An antibody Fv against a clostridial sporulation protein

An isoleucine on one strand of the target offers both its backbone and its side chain to the antibody. The target is a sporulation protein from Clostridia, possibly a single domain of it, and the binder is an Fv with heavy (HC) and light (LC) chains, each numbered sequentially. All structures and outcomes here are computed, with changes in binding reflecting a model's assessment of each variant's interface rather than any measurement.

Target: MREIVRDTALELELPAYVVYDMPHIELDGDRRILFERHHGILEYNDTRICIAARDTVVCIDGSGLRLCAMNATELSVAGEIESIVFEKRKSGG

Starting design: VH: EVQLVESGGGLVQPGGSLRLSCAASGFTFSKYFMHWVRQAPGKGLEWVGWILAGLGFTNYADSVKGRFTISADTSKNTAYLQMNSLRAEDTAVYYCARGDHSDGLLYALNTPFGYWGQGTLVTVSS VL: DIQMTQSPSSLSASVGDRVTITCRASQDIYDDLAWYQQKPGKAPKLLIYSADSLESGVPSRFSGSGSGTDFTLTISSLQPEDFATYYCQQYDSEPYTFGQGTKVEIK

Predicted starting complex, target first:
């Protein structure tokens, strides 16, 4: 079922992150991240912020990290970003 | 036990202002999204907006954006709804509700509302 | 905005009846669907979350099913305390929206 939906979306030229419910990330150098299609925050401190999406966890490591903006679809992180790691999200908890 | 108690409702003229309070207890207030939901007499439910008290972020329904402001005082475990430029269509019982939870998330948005206050009535009438 | 449409708007039933209420979302909300019960003069009470998960303390005669756009709340054997108005709600994206409600009345 999901496989059919993905193939159809590609033929209609919809962005993959809309169809597959995966995050969209924009970087302004190593100082800011705009994260779209998030489902909340797993971990939050000045050296590590982990952001949940439906099937993915995005962990940001660095220094001086903080959340700058948040709503249901977007959040923005600022600071000195050293790494960004993508992991498969565990359900339940 | 989790408790939410709204207060501050009353009668106000169109164009007037009113501030509602939601006193919270029994949980770590700063870690939860607090929502305002309203219900016009004899009608259904309408989400108004939320605040994440620990970080101060808010969002609003389009129908109230620019007129309503949600704030919180974490030292008092209280959320506030400041309503300005009130209109007759803002007449409703106003509930506060706590967004819930969690798959190990520190901050969880897009959750059901597991706890509700009893509501406070706001009547906007000449 | 995601529109939530409940059916029926009201129904009459007897104690012991099986009651089914449906909710349709105007777009895919996955399983981000809750059901609430509300009695006159009271706040809504969460019954079901994630489309089919029973909230703690809610009787097992309540059940939910569905995913995507079509959802169902079932009361397997209606009890006197179940006469109320029921609302579905999506929490997939803002604005979080509710169905118009289904009033369940005694026949």
């Amino acid at each position: 079922m999901r496989e059919i939906v993905r193939d159809t979306a590609l033929e209609l030229e919809l962005p993959a992150y809309v169809v597959y419910d995966m995050p969209h990330i924009e970087l302004d150098g190593d100082r800011r991240i705009l994260f779209e299609r998030h489902h909340g925050i797993l971990e939050y401190n000045d050296t590590r912020i982990c952001i949940a999406a439906r099937d993915t966890v995005v962990c940001i490591d660095g220094s001086g990290l903080r959340l700058c903006a948040m709503n249901a679809t977007e959040l923005s992180v600022a600071g000195e970003i050293e790494s960004i790691v993508f992991e498969k999200r565990k359900s339940g908890g | 036990e989790v408790q939410l108690v709204e207060s501050g409702g009353g009668l106000v003229q169109p164009g007037g202002s009113l501030r509602l309070s939601c006193a919270a207890s029994g949980f770590t207030f700063s870690k939860y999204f607090m929502h305002w939901v309203r219900q016009a007499p004899g009608k259904g439910l309408e989400w108004v907006g939320w605040i994440l008290a620990g970080l101060g972020f808010t969002n609003y329904a389009d129908s109230v954006k620019g007129r309503f402001t949600i704030s919180a005082d974490t030292s008092k475990n209280t959320a506030y709804l400041q309503m300005n430029s009130l209109r007759a269509e803002d007449t409703a019982v106003y509930y506060c509700a706590r967004g819930d939870h969690s798959d190990g998330l520190l901050y969880a948005l897009n959750t059901p509302f597991g706890y509700w206050g009893q509501g406070t009535l706001v009547t906007v009438s000449s | 905005d995601i529109q939530m449409t409940q059916s029926p708007s009201s129904l009459s039933a007897s104690v012991g009846d099986r009651v089914t209420i449906t909710c349709r979302a105007s777009q895919d909300i996955y399983d981000d669907l809750a059901w609430y019960q509300q009695k006159p003069g009271k706040a809504p009470k969460l019954l079901i979350y994630s489309a089919d998960s029973l909230e703690s303390g809610v009787p097992s005669r309540f059940s939910g099913s569905g995913s995507g756009t079509d959802f169902t709340l079932t009361i397997s054997s209606l009890q006197p305390e179940d006469f109320a108005t029921y609302y579905c709600q999506q929490y997939d994206s803002e604005p979080y929206t509710f169905g118009q409600g289904t009033k369940v009345e005694i026949k």

That isoleucine is Ile41, which forms backbone hydrogen bonds with HC Leu106 and Tyr107 in CDR-H3. HC Phe57 lies against the target strand from Leu67 to Met70, while LC Asp32 and Asp92 form salt bridges with target Arg54. Each trial modifies, and is compared with, the incumbent, the best design so far.

The first trial combines HC Gly104Lys and Leu106Arg in CDR-H3, and predicted binding is weaker. Gly104 only grazed target Leu42, whereas Leu106 rested against target Tyr44. The variant cannot be placed reliably, so its contacts are unknown, but two long cationic side chains may suit this largely nonpolar patch poorly.

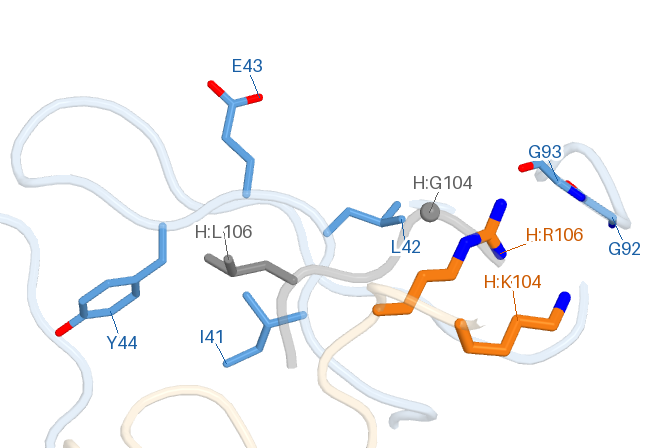
HC Leu106Arg and Gly104Lys, overlaid on the earlier pose near target Ile41 to Tyr44, with old side chains gray, new ones orange and target residues blue. The close-ups each come from a single predicted structure, whose polar contacts are dashed; only those that persist from model to model count as bonds in the text.

With HC Ala53Pro and Leu106Tyr, the Fv is expected to be a weaker binder. No dependable pose emerges. Ala53 had no consistent target contact, though proline could distort CDR-H2, and tyrosine may be too bulky beside target Tyr44.

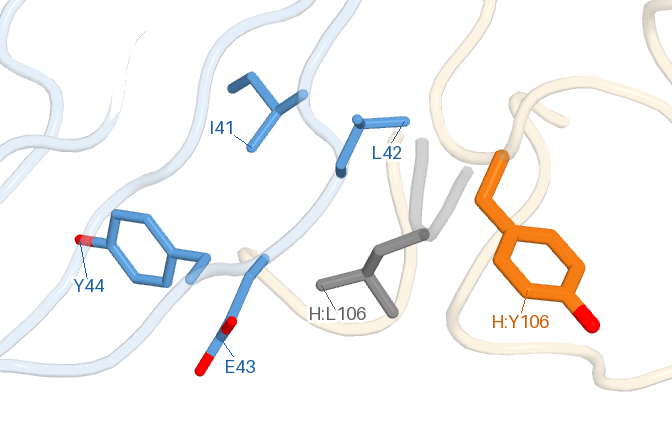
HC Leu106Tyr beside target Ile41, Leu42, Glu43 and Tyr44.

Next come HC Leu55Thr and LC Asp92Phe, for which predicted binding is weaker. One shortens a CDR-H2 side chain that touched target Tyr44, and the other removes a CDR-L3 charge paired with target Arg54. Either could matter, and the pose is too uncertain to say which.

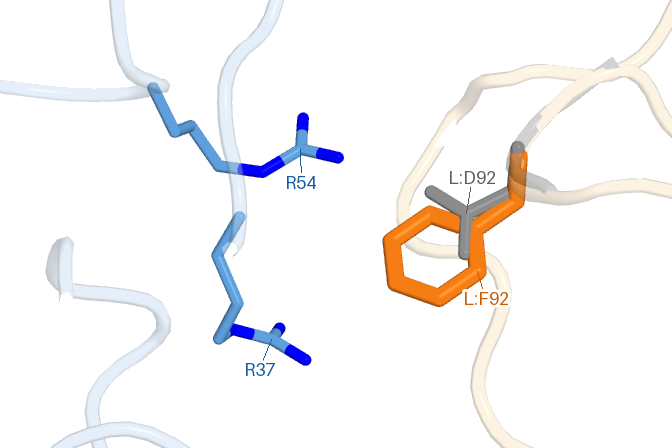
LC Asp92Phe, overlaid on the earlier pose near target Arg37 and Arg54.

HC Asn110Leu with LC Asp31Asn gives what is expected to be a weaker binder. Asn110, in CDR-H3, only brushed target His38 and Ala72, as Asp31, in CDR-L1, did target Arg54. The variant has no reliable pose, and such light contacts do not explain the result.

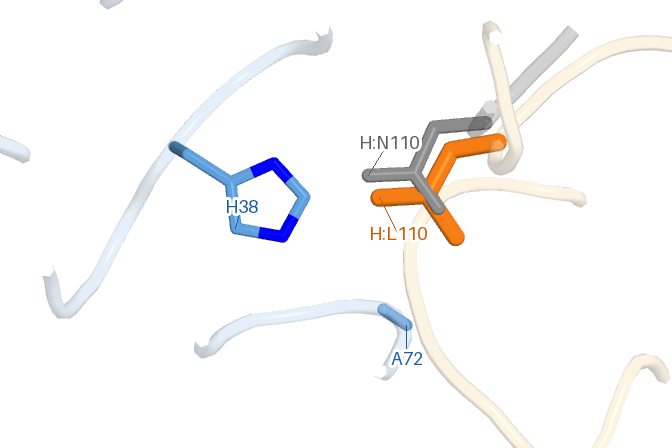
HC Asn110Leu near target His38 and Ala72.

For LC Asp32Glu plus Glu94Met, predicted binding is weaker. The first lengthens the CDR-L1 partner of target Arg54. The second replaces a CDR-L3 glutamate that lay against target Ala72 and hydrogen-bonded to its backbone, a polar role methionine would fill poorly. The model finds no convincing arrangement.

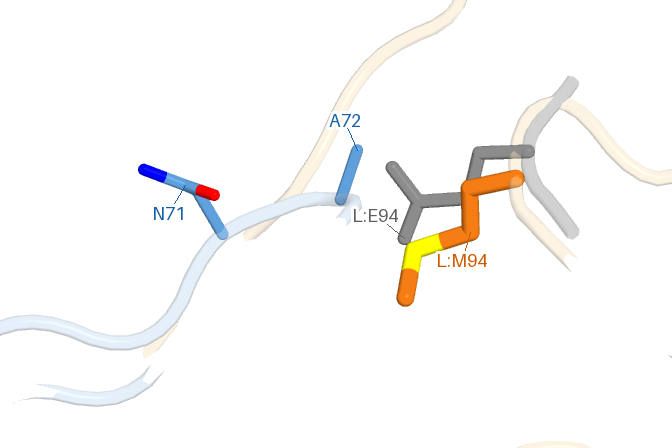
LC Glu94Met beside target Asn71 and Ala72.

LC Glu94Tyr, tried alone, is expected to make a weaker binder. The pose is uncertain here too, but the loss belongs to one position. A rigid aromatic ring probably cannot reproduce the way glutamate meets the backbone of target Ala72.

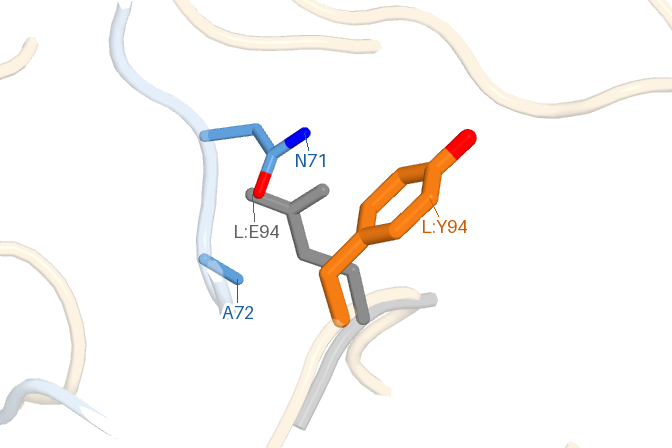
LC Glu94Tyr, overlaid on the earlier pose near target Asn71 and Ala72.

When HC Tyr107Gln accompanies LC Glu94Ile, predicted binding is weaker. Glutamine could keep the backbone bond to target Ile41 but lacks the ring that covered it, and isoleucine has no polar group for target Ala72. Without a trustworthy pose, both explanations remain inferences.

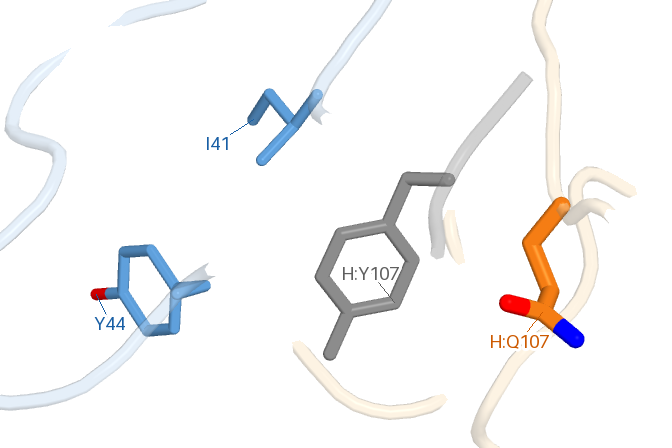
HC Tyr107Gln, overlaid on the earlier pose near target Ile41 and Tyr44.

The variant carrying HC Asp103Ser and Leu106Phe is expected to be a weaker binder. It does not settle clearly on the target. Asp103, in CDR-H3, made no lasting contact, so the ring replacing leucine beside target Tyr44 is the likelier, though unproven, cause.

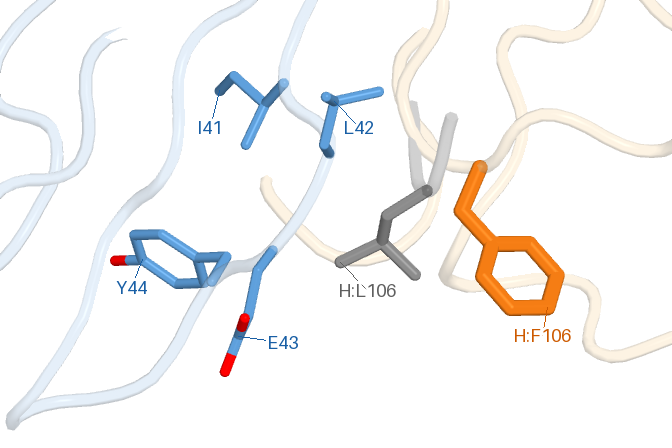
HC Leu106Phe beside target Ile41 to Tyr44.

HC Asp103Lys and Leu105Asn together leave predicted binding weaker. Leu105 lay against target Leu42, a greasy pairing that asparagine would match poorly, and the charge reversal at 103 might disturb the loop. No reliable pose is available to test either idea.

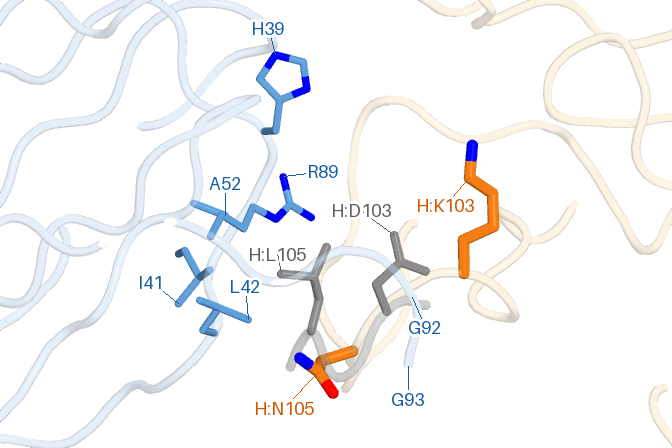
HC Leu105Asn and Asp103Lys, overlaid on the earlier pose near target His39, Ile41, Leu42 and Ala52.

With HC Leu109Pro and LC Asp31Asn, predicted binding is stronger. Proline keeps leucine's contacts with target Met70 and Ala72 and adds His38, perhaps also stiffening CDR-H3. Asn31 loses aspartate's faint touch on target Arg54. The contacts point toward proline, but neither substitution is tested alone. Both enter the incumbent.

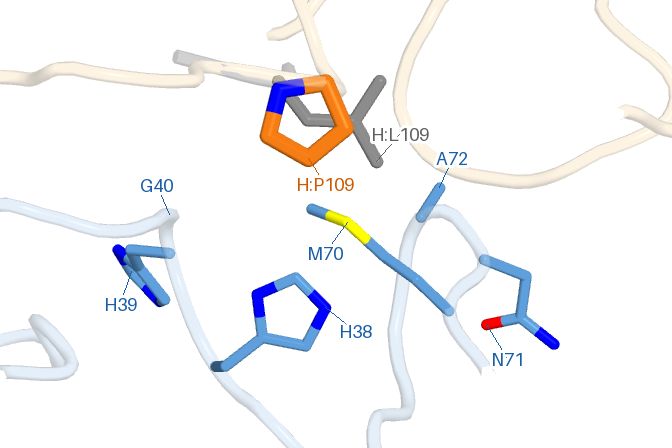
HC Leu109Pro among target His38, Met70, Asn71 and Ala72.

HC Leu106Tyr, now on its own, is expected to make a much weaker binder. Where leucine bonded to target Ile41 and touched Tyr44, the variant has no credible pose. This isolates the substitution and suggests that a large ring fits badly where the two backbones meet.

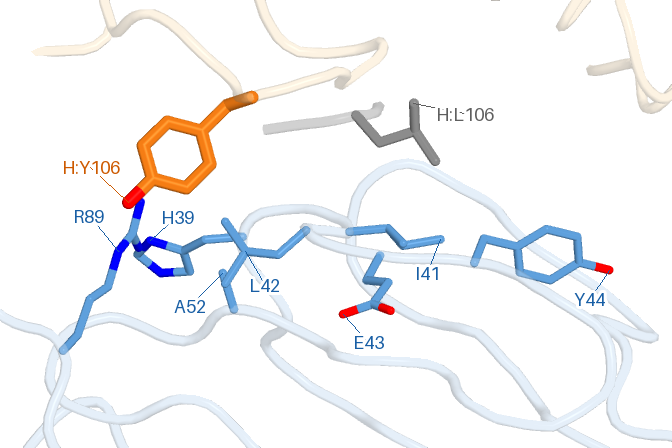
HC Leu106Tyr, overlaid on the earlier pose near target Ile41 to Tyr44.

Pairing HC Phe33Ala with Leu106Tyr yields weaker predicted binding. This time there is a pose, in which Tyr106 keeps the backbone bond to target Ile41 but loses Tyr44, and HC Tyr107 loses its own bond to Ile41. Ala33, in CDR-H1, no longer reaches target Met70, and HC Pro109 leaves His38 and Met70. New contacts, HC Leu52 with target Met70 and LC Tyr30 with target Asp21, apparently do not compensate.

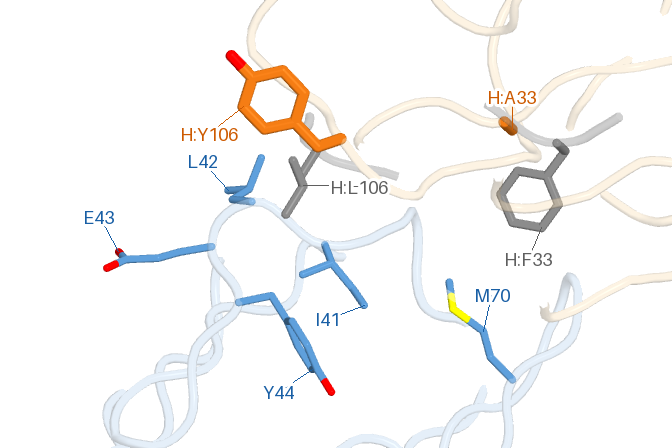
HC Leu106Tyr and Phe33Ala with target Ile41 to Tyr44 and Met70.

Under HC Trp50Tyr and Gly104Val, predicted binding is about the same. The smaller CDR-H2 ring only skims target Asn71, which tryptophan pressed against, and valine, like glycine, hardly meets target Leu42. HC Leu105 gains target Gly40 and HC Tyr107 gains Tyr44 and Met70, while HC Phe33 loses Met70. Gains and losses may cancel, and the incumbent stays.

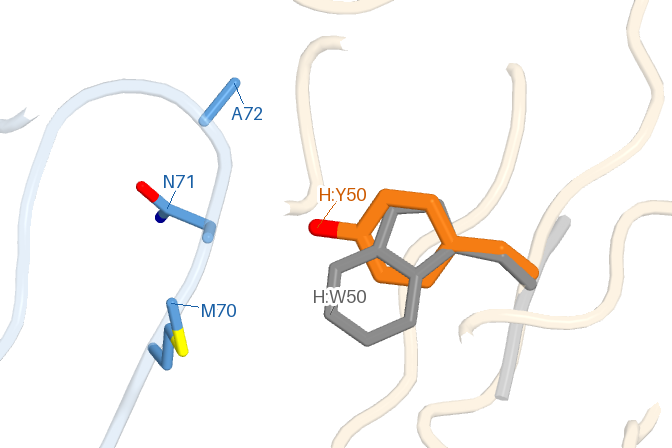
HC Trp50Tyr beside target Met70, Asn71 and Ala72.

HC Asn59Phe with Leu106Ile is expected to produce a stronger binder. In CDR-H2, Phe59 lies against target Asn71, which asparagine scarcely reached. Ile106 keeps the backbone bond to target Ile41 and trades Tyr44 for Leu42 and Glu43. Its branched side chain favors an extended backbone, which may suit strand pairing. HC Leu105 and Tyr107 gain the same contacts as in the previous trial, while HC Phe33 leaves target Met70, HC Leu55 leaves Tyr44, and HC Asn110 loses a hydrogen bond to the Ala72 backbone. The credit cannot be divided, and both substitutions are carried forward.

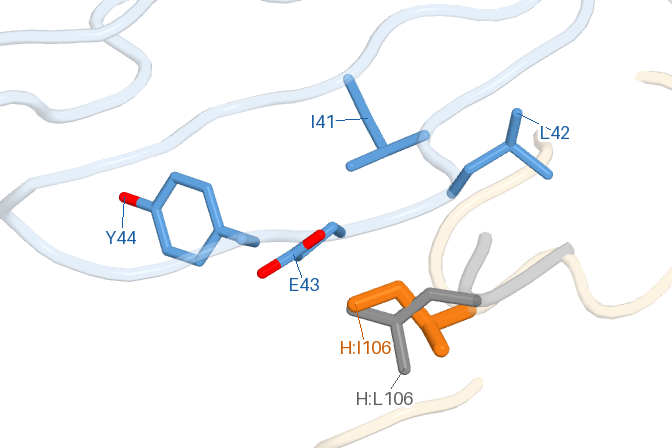
HC Leu106Ile along target Ile41 to Tyr44.

HC Leu55Ile leaves predicted binding essentially unchanged. Leucine rested on target Leu67, whereas isoleucine only brushes Leu67 and Tyr44. This contact seems tolerant of a change in shape, and the incumbent keeps leucine.

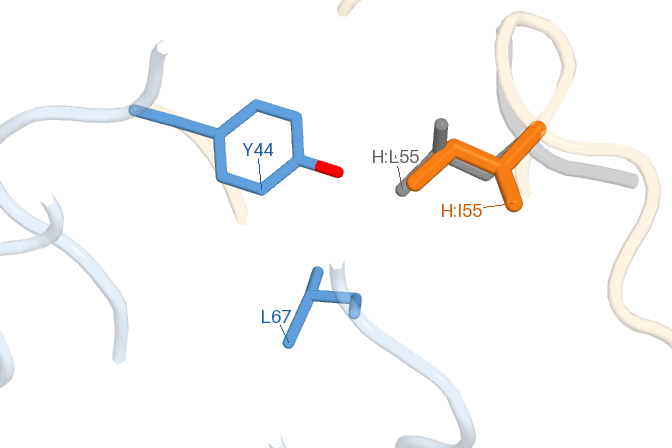
HC Leu55Ile near target Tyr44 and Leu67.

With HC Gly54Asp, predicted binding is stronger. Neither residue makes a consistent target contact, but neighboring HC Leu55 regains target Tyr44. Aspartate may act indirectly by steadying CDR-H2, although the contacts do not establish this. It joins the incumbent.

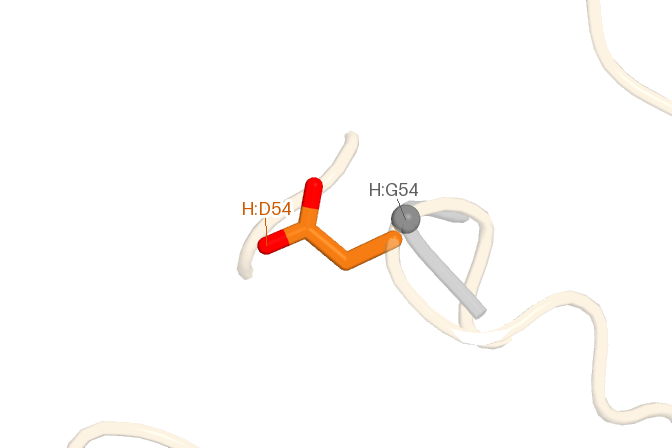
HC Gly54Asp, with no target residue close enough to be drawn.

The best design overall carries HC Gly54Asp, Asn59Phe, Leu106Ile and Leu109Pro with LC Asp31Asn. It is expected to be a much stronger binder than the starting design, though confidence in the modelled interface is only moderate.

Final design: VH: EVQLVESGGGLVQPGGSLRLSCAASGFTFSKYFMHWVRQAPGKGLEWVGWILADLGFTFYADSVKGRFTISADTSKNTAYLQMNSLRAEDTAVYYCARGDHSDGLIYAPNTPFGYWGQGTLVTVSS VL: DIQMTQSPSSLSASVGDRVTITCRASQDIYNDLAWYQQKPGKAPKLLIYSADSLESGVPSRFSGSGSGTDFTLTISSLQPEDFATYYCQQYDSEPYTFGQGTKVEIK

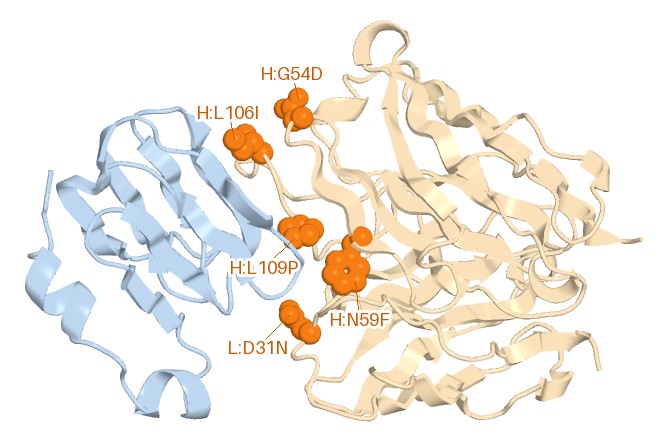
The whole final complex, with the target pale blue, the binder pale orange and the side chains that differ from the start as orange spheres.

The predictions favor a binder that pairs its backbone with target Ile41 through HC 106 and 107 and covers the nearby strand with nonpolar side chains: leucine at 105, isoleucine at 106 and tyrosine at 107. On the other side of the site, they favor a compact proline at HC 109 against target His38 and Met70 to Ala72, and aromatic rings at HC 50, 57 and 59 over target Leu67 to Asn71. An aliphatic residue at HC 55, with aspartate beside it at 54, suits target Tyr44 and Leu67. LC Glu94 serves the Ala72 backbone, and LC Tyr30 meets target Asp21 and Arg54, whose original salt bridges are absent from the final model. The clearest things to avoid are tyrosine at HC 106 and at LC 94. Phenylalanine or arginine at HC 106, polar replacements at HC 105 or 107, and nonpolar ones at LC 94 also look unfavorable, though each is tested only alongside another substitution.